The binder covers a largely helical surface of a YokE-like PH domain-containing protein from Enterococcus, where residues from near both ends of the chain offer a mix of aromatic, polar and charged side chains. The binder is a nanobody, and each chain is numbered sequentially rather than by an antibody scheme.

Target: MNTSMELYRFSKKYQINYNANEKKGTELFERFLSVYPKVNFNFAFIGFHQYQSFKNHEGMTAYGISGNMLYAVSRKDSYEYNLYRCKSMTGQKKMNGIYLTLEFEKETVVINLGFANGDVVLASLKQSSGKS

Starting nanobody: QVQLQESGGGLVQPGGSLRLSCAASGSVSGIDAIGWYRQVPGKERELVATILDNGLTIFADSARGRFTISRGNAKNTVYLQMNNLKPEDTAVYYCWSVDSRYGGTDTWGQGTQVTVSS

Predicted starting complex, target first:
């Protein structure tokens, strides 16, 4: 996948109660692809990057997986994570959505998926990490 | 509306194999993902495996390497092949599908019991 419409439509297919409409979602993935124009993605999703609290997060964020790499473009920055170096991946359901916690040697990444079903997203991340 | 009908559950010894089938009927052209969840009594349903309409397969950690998921070309049927079964695989297995039409809707089958016991 390498167009904003493909990435948006992919991200919506399995995430029930998805809050981004087509205009917003395609705009997020247009910005995402402007940073990563030559990467071909096999998985895509939307969430809220580094979600510490309602008032402390990097906003609605586009994510893509290519091989063992997770790519993210938030309102603040772009990020590249080698999932083979992720020590643990956990998901937790809370009142304001599903929180994914990815622990790397030097940092912890917290992603809020909102009210979407996060099971497929978490499983895809674990599968791309080579962990069993 | 989509209807899901599971079959193939039963009793098997540890190390054995079972093949579950899920037949989808009704408005099946809108299904974006179809797969399997399982539930142990008193616990939440957990993803086992799913196949997306583009052919991508996704497995939970507990299933990866032991289970395979496939789609029948002639019918809207999905198969879960379960090998090297363990007592912890004992659960009710539910077929599950997602349809992105109408704001996104999932559908569940009635479930099929899998029991792994010596």
């Amino acid at each position: 996948m390498n167009t904003s419409m493909e990435l948006y439509r992919f991200s919506k297919k399995y995430q029930i109660n998805y809050n981004a409409n087509e205009k917003k979602g395609t705009e997020l993935f247009e910005r995402f692809l402007s940073v990563y124009p030559k990467v071909n993605f096999n998985f895509a999703f939307i969430g809220f990057h580094q979600y510490q609290s309602f008032k402390n997060h990097e906003g609605m964020t586009a994510y893509g997986i290519s091989g063992n790499m997770l790519y993210a473009v938030s309102r603040k920055d772009s990020y590249e994570y080698n999932l083979y170096r992720c020590k643990s991946m956990t998901g937790q359901k809370k009142m304001n959505g599903i929180y994914l916690t990815l622990e790397f040697e030097k940092e912890t990444v917290v992603i809020n998926l909102g009210f979407a079903n996060g099971d497929v997203v978490l499983a895809s991340l674990k599968q791309s990490s080579g962990k069993s | 509306q989509v209807q899901l009908q599971e079959s193939g559950g039963g009793l098997v010894q540890p190390g054995g194999s079972l093949r579950l089938s899920c037949a989808a009927s009704g408005s099946v052209s809108g299904i974006d993902a179809i797969g399997w969840y399982r539930q142990v009594p008193g616990k939440e349903r957990e993803l086992v495996a799913t196949i997306l309409d583009n052919g991508l397969t996704i497995f939970a950690d507990s299933a990866r390497g032991r289970f395979t998921i496939s789609r029948g070309n002639a019918k809207n049927t999905v198969y879960l092949q379960m090998n090297n079964l363990k007592p912890e695989d004992t659960a009710v297995y539910y077929c599950w599908s997602v349809d992105s039409r109408y704001g996104g809707t999932d559908t569940w089958g009635q479930g099929t019991q899998v029991t792994v016991s010596s």

At the start, the nanobody's CDR1 and CDR2 loops meet target K13, and CDR2 also reaches target F10, F43, A123, S124 and Q127. CDR3 touches target I16, while the framework's partners include target D119 and K126. All structures and binding changes here are computed predictions, not measurements. The starting nanobody serves as the first lead.

Trial 1. How do D to E at position 53 and N to Q at position 54 affect affinity?

Prediction: The variant falls short of the current lead. In the lead, binder D53 forms a salt bridge with target K13, and binder N54 grazes target F10. Lengthening both CDR2 side chains preserves their chemistry but leaves no reliable binding position, so reach may matter here.

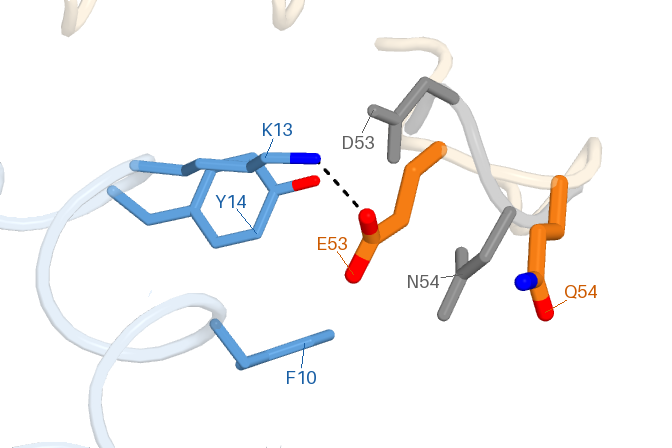
D to E at 53 and N to Q at 54 near target F10, K13 and Y14, with old side chains gray, new ones orange and target residues blue. Here and below, any dashes link polar atoms that lie close in one sampled model; some don't hold up in repeat predictions, and the text doesn't count them.

Trial 2. Would T to A at position 57 with G to K at position 103 weaken binding?

Prediction: No, it would bind better, and both mutations carry forward. Position 57 hydrogen-bonds to target Q127 through its backbone, which alanine does too. In CDR3, glycine brushes target N17, whereas lysine finds no steady partner. These contacts do not explain the gain.

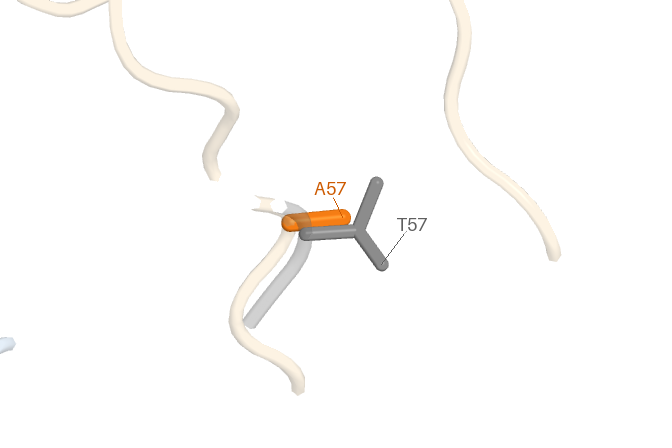
T to A at 57, with no target residue close enough to draw.

Trial 3. After N to Q at position 54 and G to V at position 104, does the binder attach better?

Prediction: No, it attaches far less well. Binder N54 only skims target F10, and binder G104 has no lasting contact, yet the variant cannot be placed with confidence. Valine may restrict the CDR3 backbone, but either mutation could be responsible.

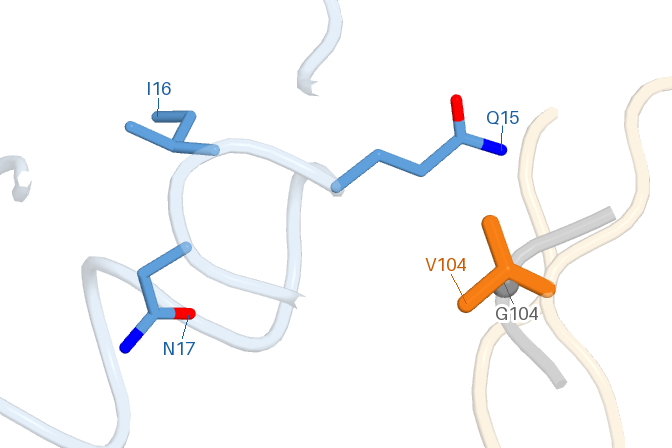
G to V at 104 near target Q15, I16 and N17.

Trial 4. With A to I at position 33 and D to P at position 106, how does affinity compare?

Prediction: The variant outperforms the current lead and replaces it. Proline rests against target Q15, where aspartate had no steady contact; neither residue at 33 holds the target. The binder shifts, bringing its I34 onto target Y14 and its D32 into a salt bridge with target K13, while its I58 leaves target F43. Proline may stiffen CDR3, though the mutations' effects cannot be separated.

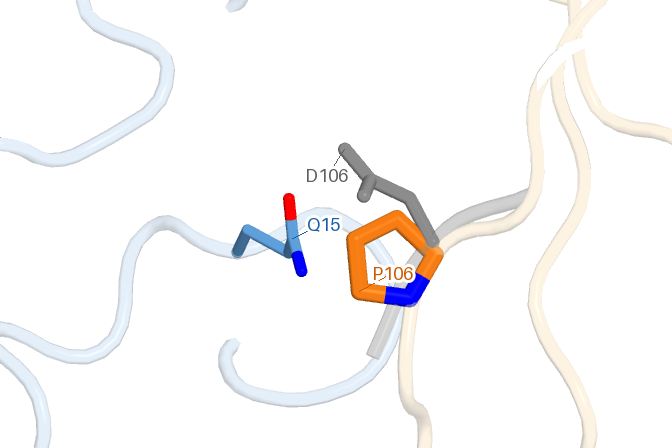
D to P at 106 beside target Q15, with the old binder laid onto the new pose.

Trial 5. Would the binder hold less well with D to G at position 32 and V to F at position 98?

Prediction: Yes, far less well. Both original residues lie against target K13, the aspartate forming a salt bridge. Glycine merely grazes target Y14, and phenylalanine meets target Q15 and N117 as the binder shifts. Leaving K13 or accommodating the large ring may be the cost.

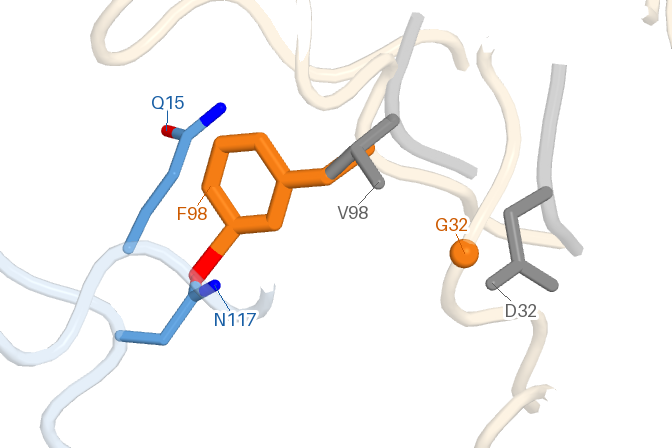
V to F at 98 and D to G at 32, overlaid in the new pose, with target Q15 and N117.

Trial 6. Does P to E at position 106 improve attachment?

Prediction: No, it attaches less well. Glutamate keeps the contact with target Q15 and adds a hydrogen bond, but binder R64 loses its bond to target Q127. Proline's constraint on the backbone may be worth more than the added polar contact.

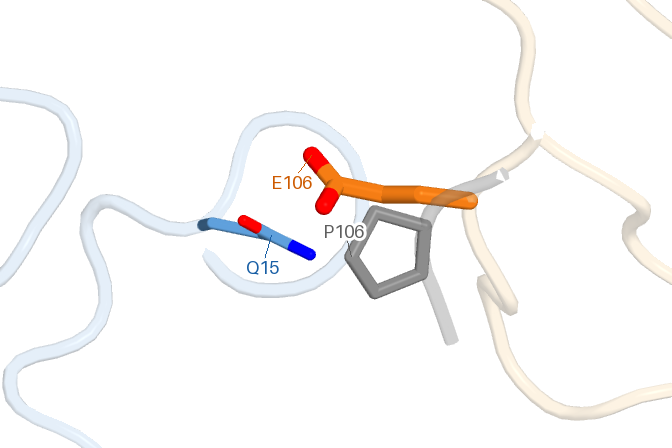
P to E at 106 beside target Q15.

Trial 7. How does D to S at position 32 compare with the current lead in affinity?

Prediction: It comes out ahead and becomes the lead. Serine trades the salt bridge with target K13 for a hydrogen bond to that residue's backbone, and nestles against target K13 and Y14. The binder shifts, so its I33 and D53 now meet Y14, while its I34 and some framework contacts let go. A small hydroxyl side chain plausibly allows a closer fit.

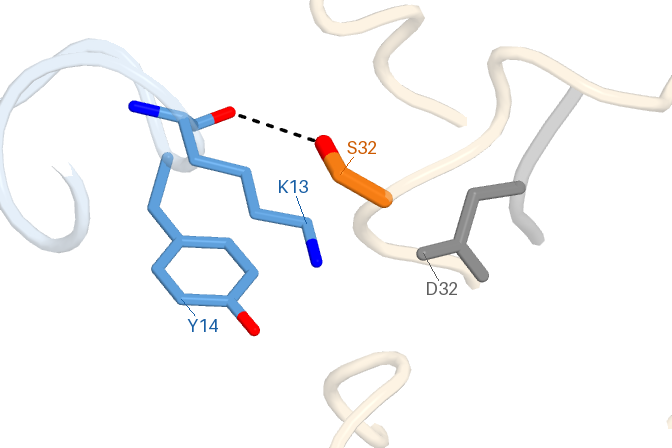
D to S at 32 beside target K13 and Y14, overlaid in the new pose.

Trial 8. Would L to Q at position 52 weaken binding?

Prediction: Yes, greatly. Leucine sits against the rings of target F10 and Y14, and with glutamine no dependable arrangement emerges. A polar amide probably suits this hydrophobic patch poorly.

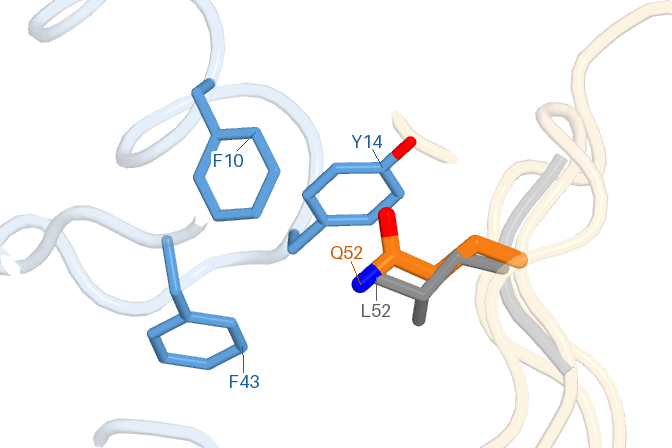
L to Q at 52 near target F10, Y14 and F43, overlaid in the earlier pose.

Trial 9. After G to T at position 104, does the binder attach better?

Prediction: No, it attaches less well. In the current lead, the glycine backbone hydrogen-bonds to target Q15, which threonine hardly reaches. Like the valine tried earlier, threonine branches near the backbone and may hinder a loop shape that glycine allows.

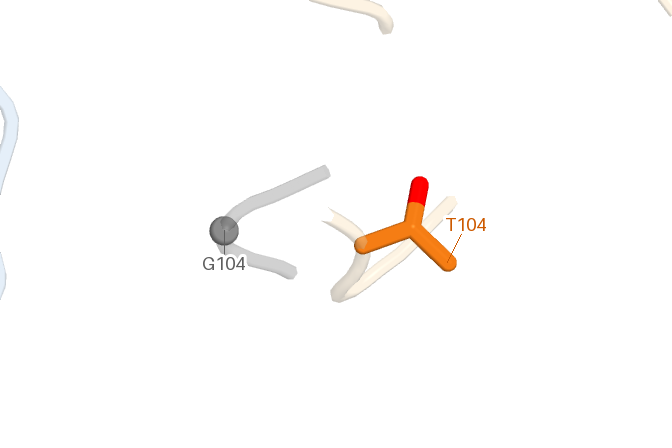
G to T at 104, overlaid in the new pose, with no target residue close enough to draw.

Trial 10. How does affinity fare with D to E at position 53 and V to G at position 98?

Prediction: It falls far below the current lead. Glutamate keeps the salt bridge with target K13 but loses aspartate's hydrogen bond and packing with target Y14. Glycine gives up valine's contact with target Q15. Either loss could matter, and keeping the charge does not keep every contact.

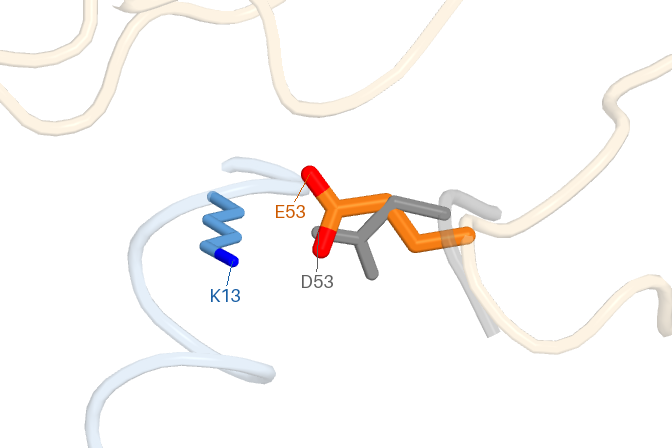
D to E at 53 beside target K13, overlaid in the new pose.

Trial 11. Would I to L at position 58 make the binder hold less well?

Prediction: No, it would bind better, and leucine is kept. Both isomers lie against target A123 and S124. With leucine, binder L56 reaches target F43 and binder D61 settles against target K126, although binder L52 leaves target F10 and binder R64 stops packing against target Q127. The different branching may seat CDR2 better.

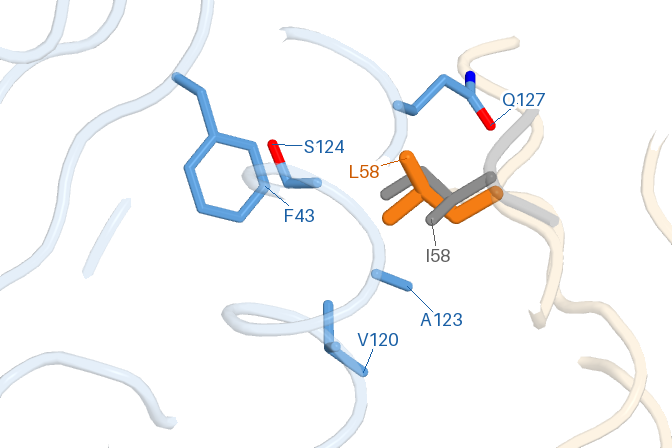
I to L at 58 among target F43, V120, A123, S124 and Q127.

Trial 12. Do N to Y at position 54 and V to L at position 98 improve attachment?

Prediction: No, the binder attaches far less well. Tyrosine presses against target F10 and Y14, which asparagine only brushes, and leucine adds target Y14 to valine's contact with Q15. However, binder L56 loses target F43. Extra bulk may unsettle the fit, though the contacts do not clearly explain so large a drop.

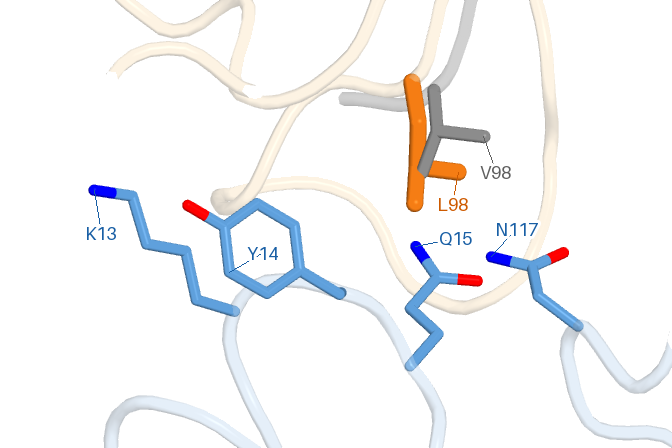
V to L at 98 near target K13, Y14, Q15 and N117.

Trial 13. With V to I at position 98 and D to R at position 99, how does affinity compare?

Prediction: The variant trails the current lead. Isoleucine retains valine's contact with target Q15, but arginine loses the backbone hydrogen bond that aspartate makes to it. Added size or reversed charge may reshape CDR3.

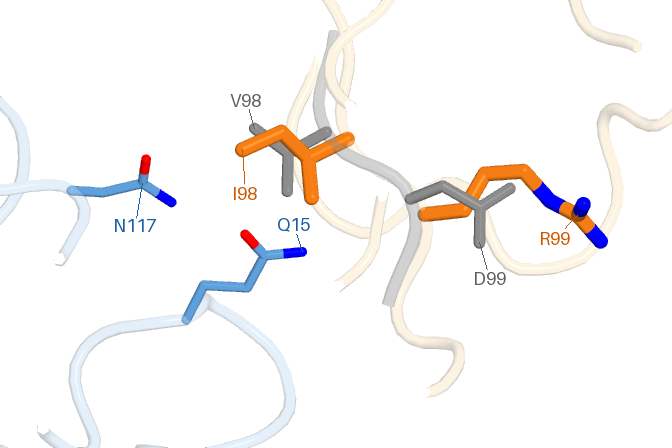
V to I at 98 and D to R at 99 near target Q15 and N117.

Trial 14. Would D to W at position 53 weaken binding?

Prediction: Yes, by a wide margin. Aspartate pairs with target K13 and hydrogen-bonds to target Y14, whereas the variant has no trustworthy placement. Tryptophan cannot form the salt bridge and is probably too bulky.

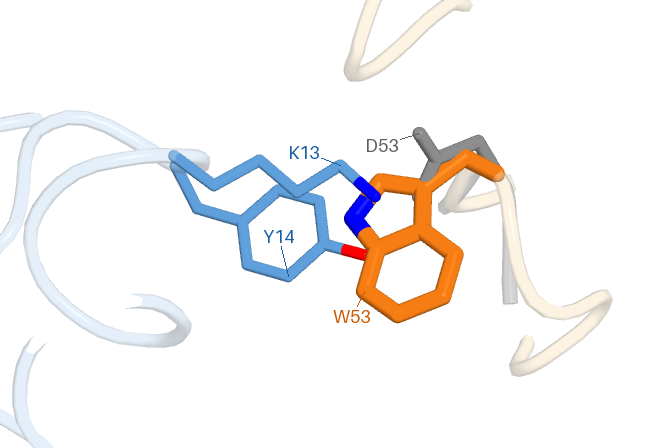
D to W at 53 beside target K13 and Y14, overlaid in the earlier pose.

Trial 15. After L to I at both positions 52 and 58, does the binder attach better?

Prediction: No, it attaches far less well. Binder L52 rests on target Y14, and binder L58 on target A123 and S124; with isoleucines, the binding position becomes uncertain. The lead from trial 7 differs from this variant only at 52, which points to isoleucine's shape there as the main problem.

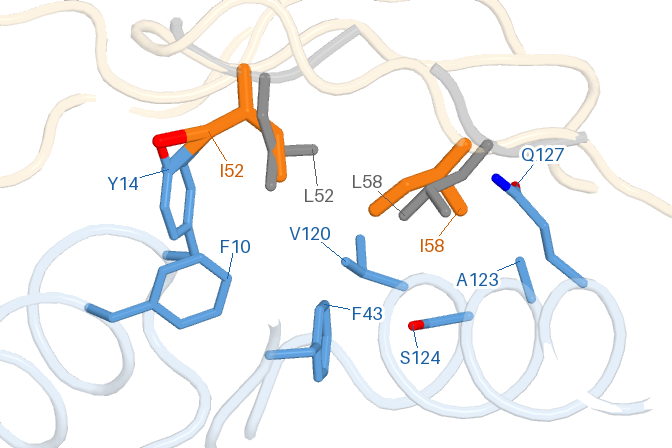
L to I at 52 and 58, overlaid in the earlier pose, near target F10, Y14, F43, A123 and S124.

The best design overall comes from trial 11. It carries S32, I33, A57, L58, K103 and P106, has a confidently modelled interface, and is predicted to bind far better than the start.

Final nanobody: QVQLQESGGGLVQPGGSLRLSCAASGSVSGISIIGWYRQVPGKERELVATILDNGLALFADSARGRFTISRGNAKNTVYLQMNNLKPEDTAVYYCWSVDSRYKGTPTWGQGTQVTVSS

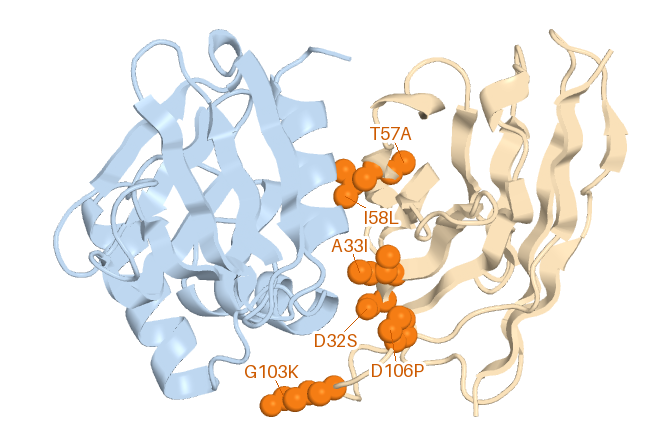
The final complex, with the target pale blue, the binder pale orange and side chains that differ from the start as orange spheres.

The predictions favor a close fit around target K13, Y14 and Q15. On the binder, that means a small hydrogen-bonding serine at 32, leucine at 52 and a short, acidic aspartate at 53, with I33 also against the tyrosine. In CDR3, they favor glycine at 104 and proline at 106, probably for loop shape. Binder V98 and the backbones of D99 and Y102 hold target Q15.

Across the rest of the site, the predictions favor binder leucine at 58 against target A123 and S124, with binder L56 on target F43. Alanine suffices at 57, whose backbone bonds to target Q127. Framework Y37 and D61 supply polar partners for target D119 and K126, though neither is varied.

The changes to avoid are glutamine or isoleucine at binder position 52, larger residues at 53 and branched ones at 104. Every variant altering N54 or V98 also fares worse, but always alongside another mutation, so that warning is less certain. Overall, predicted binding appears to reward matching shape more than added bulk or extra contacts.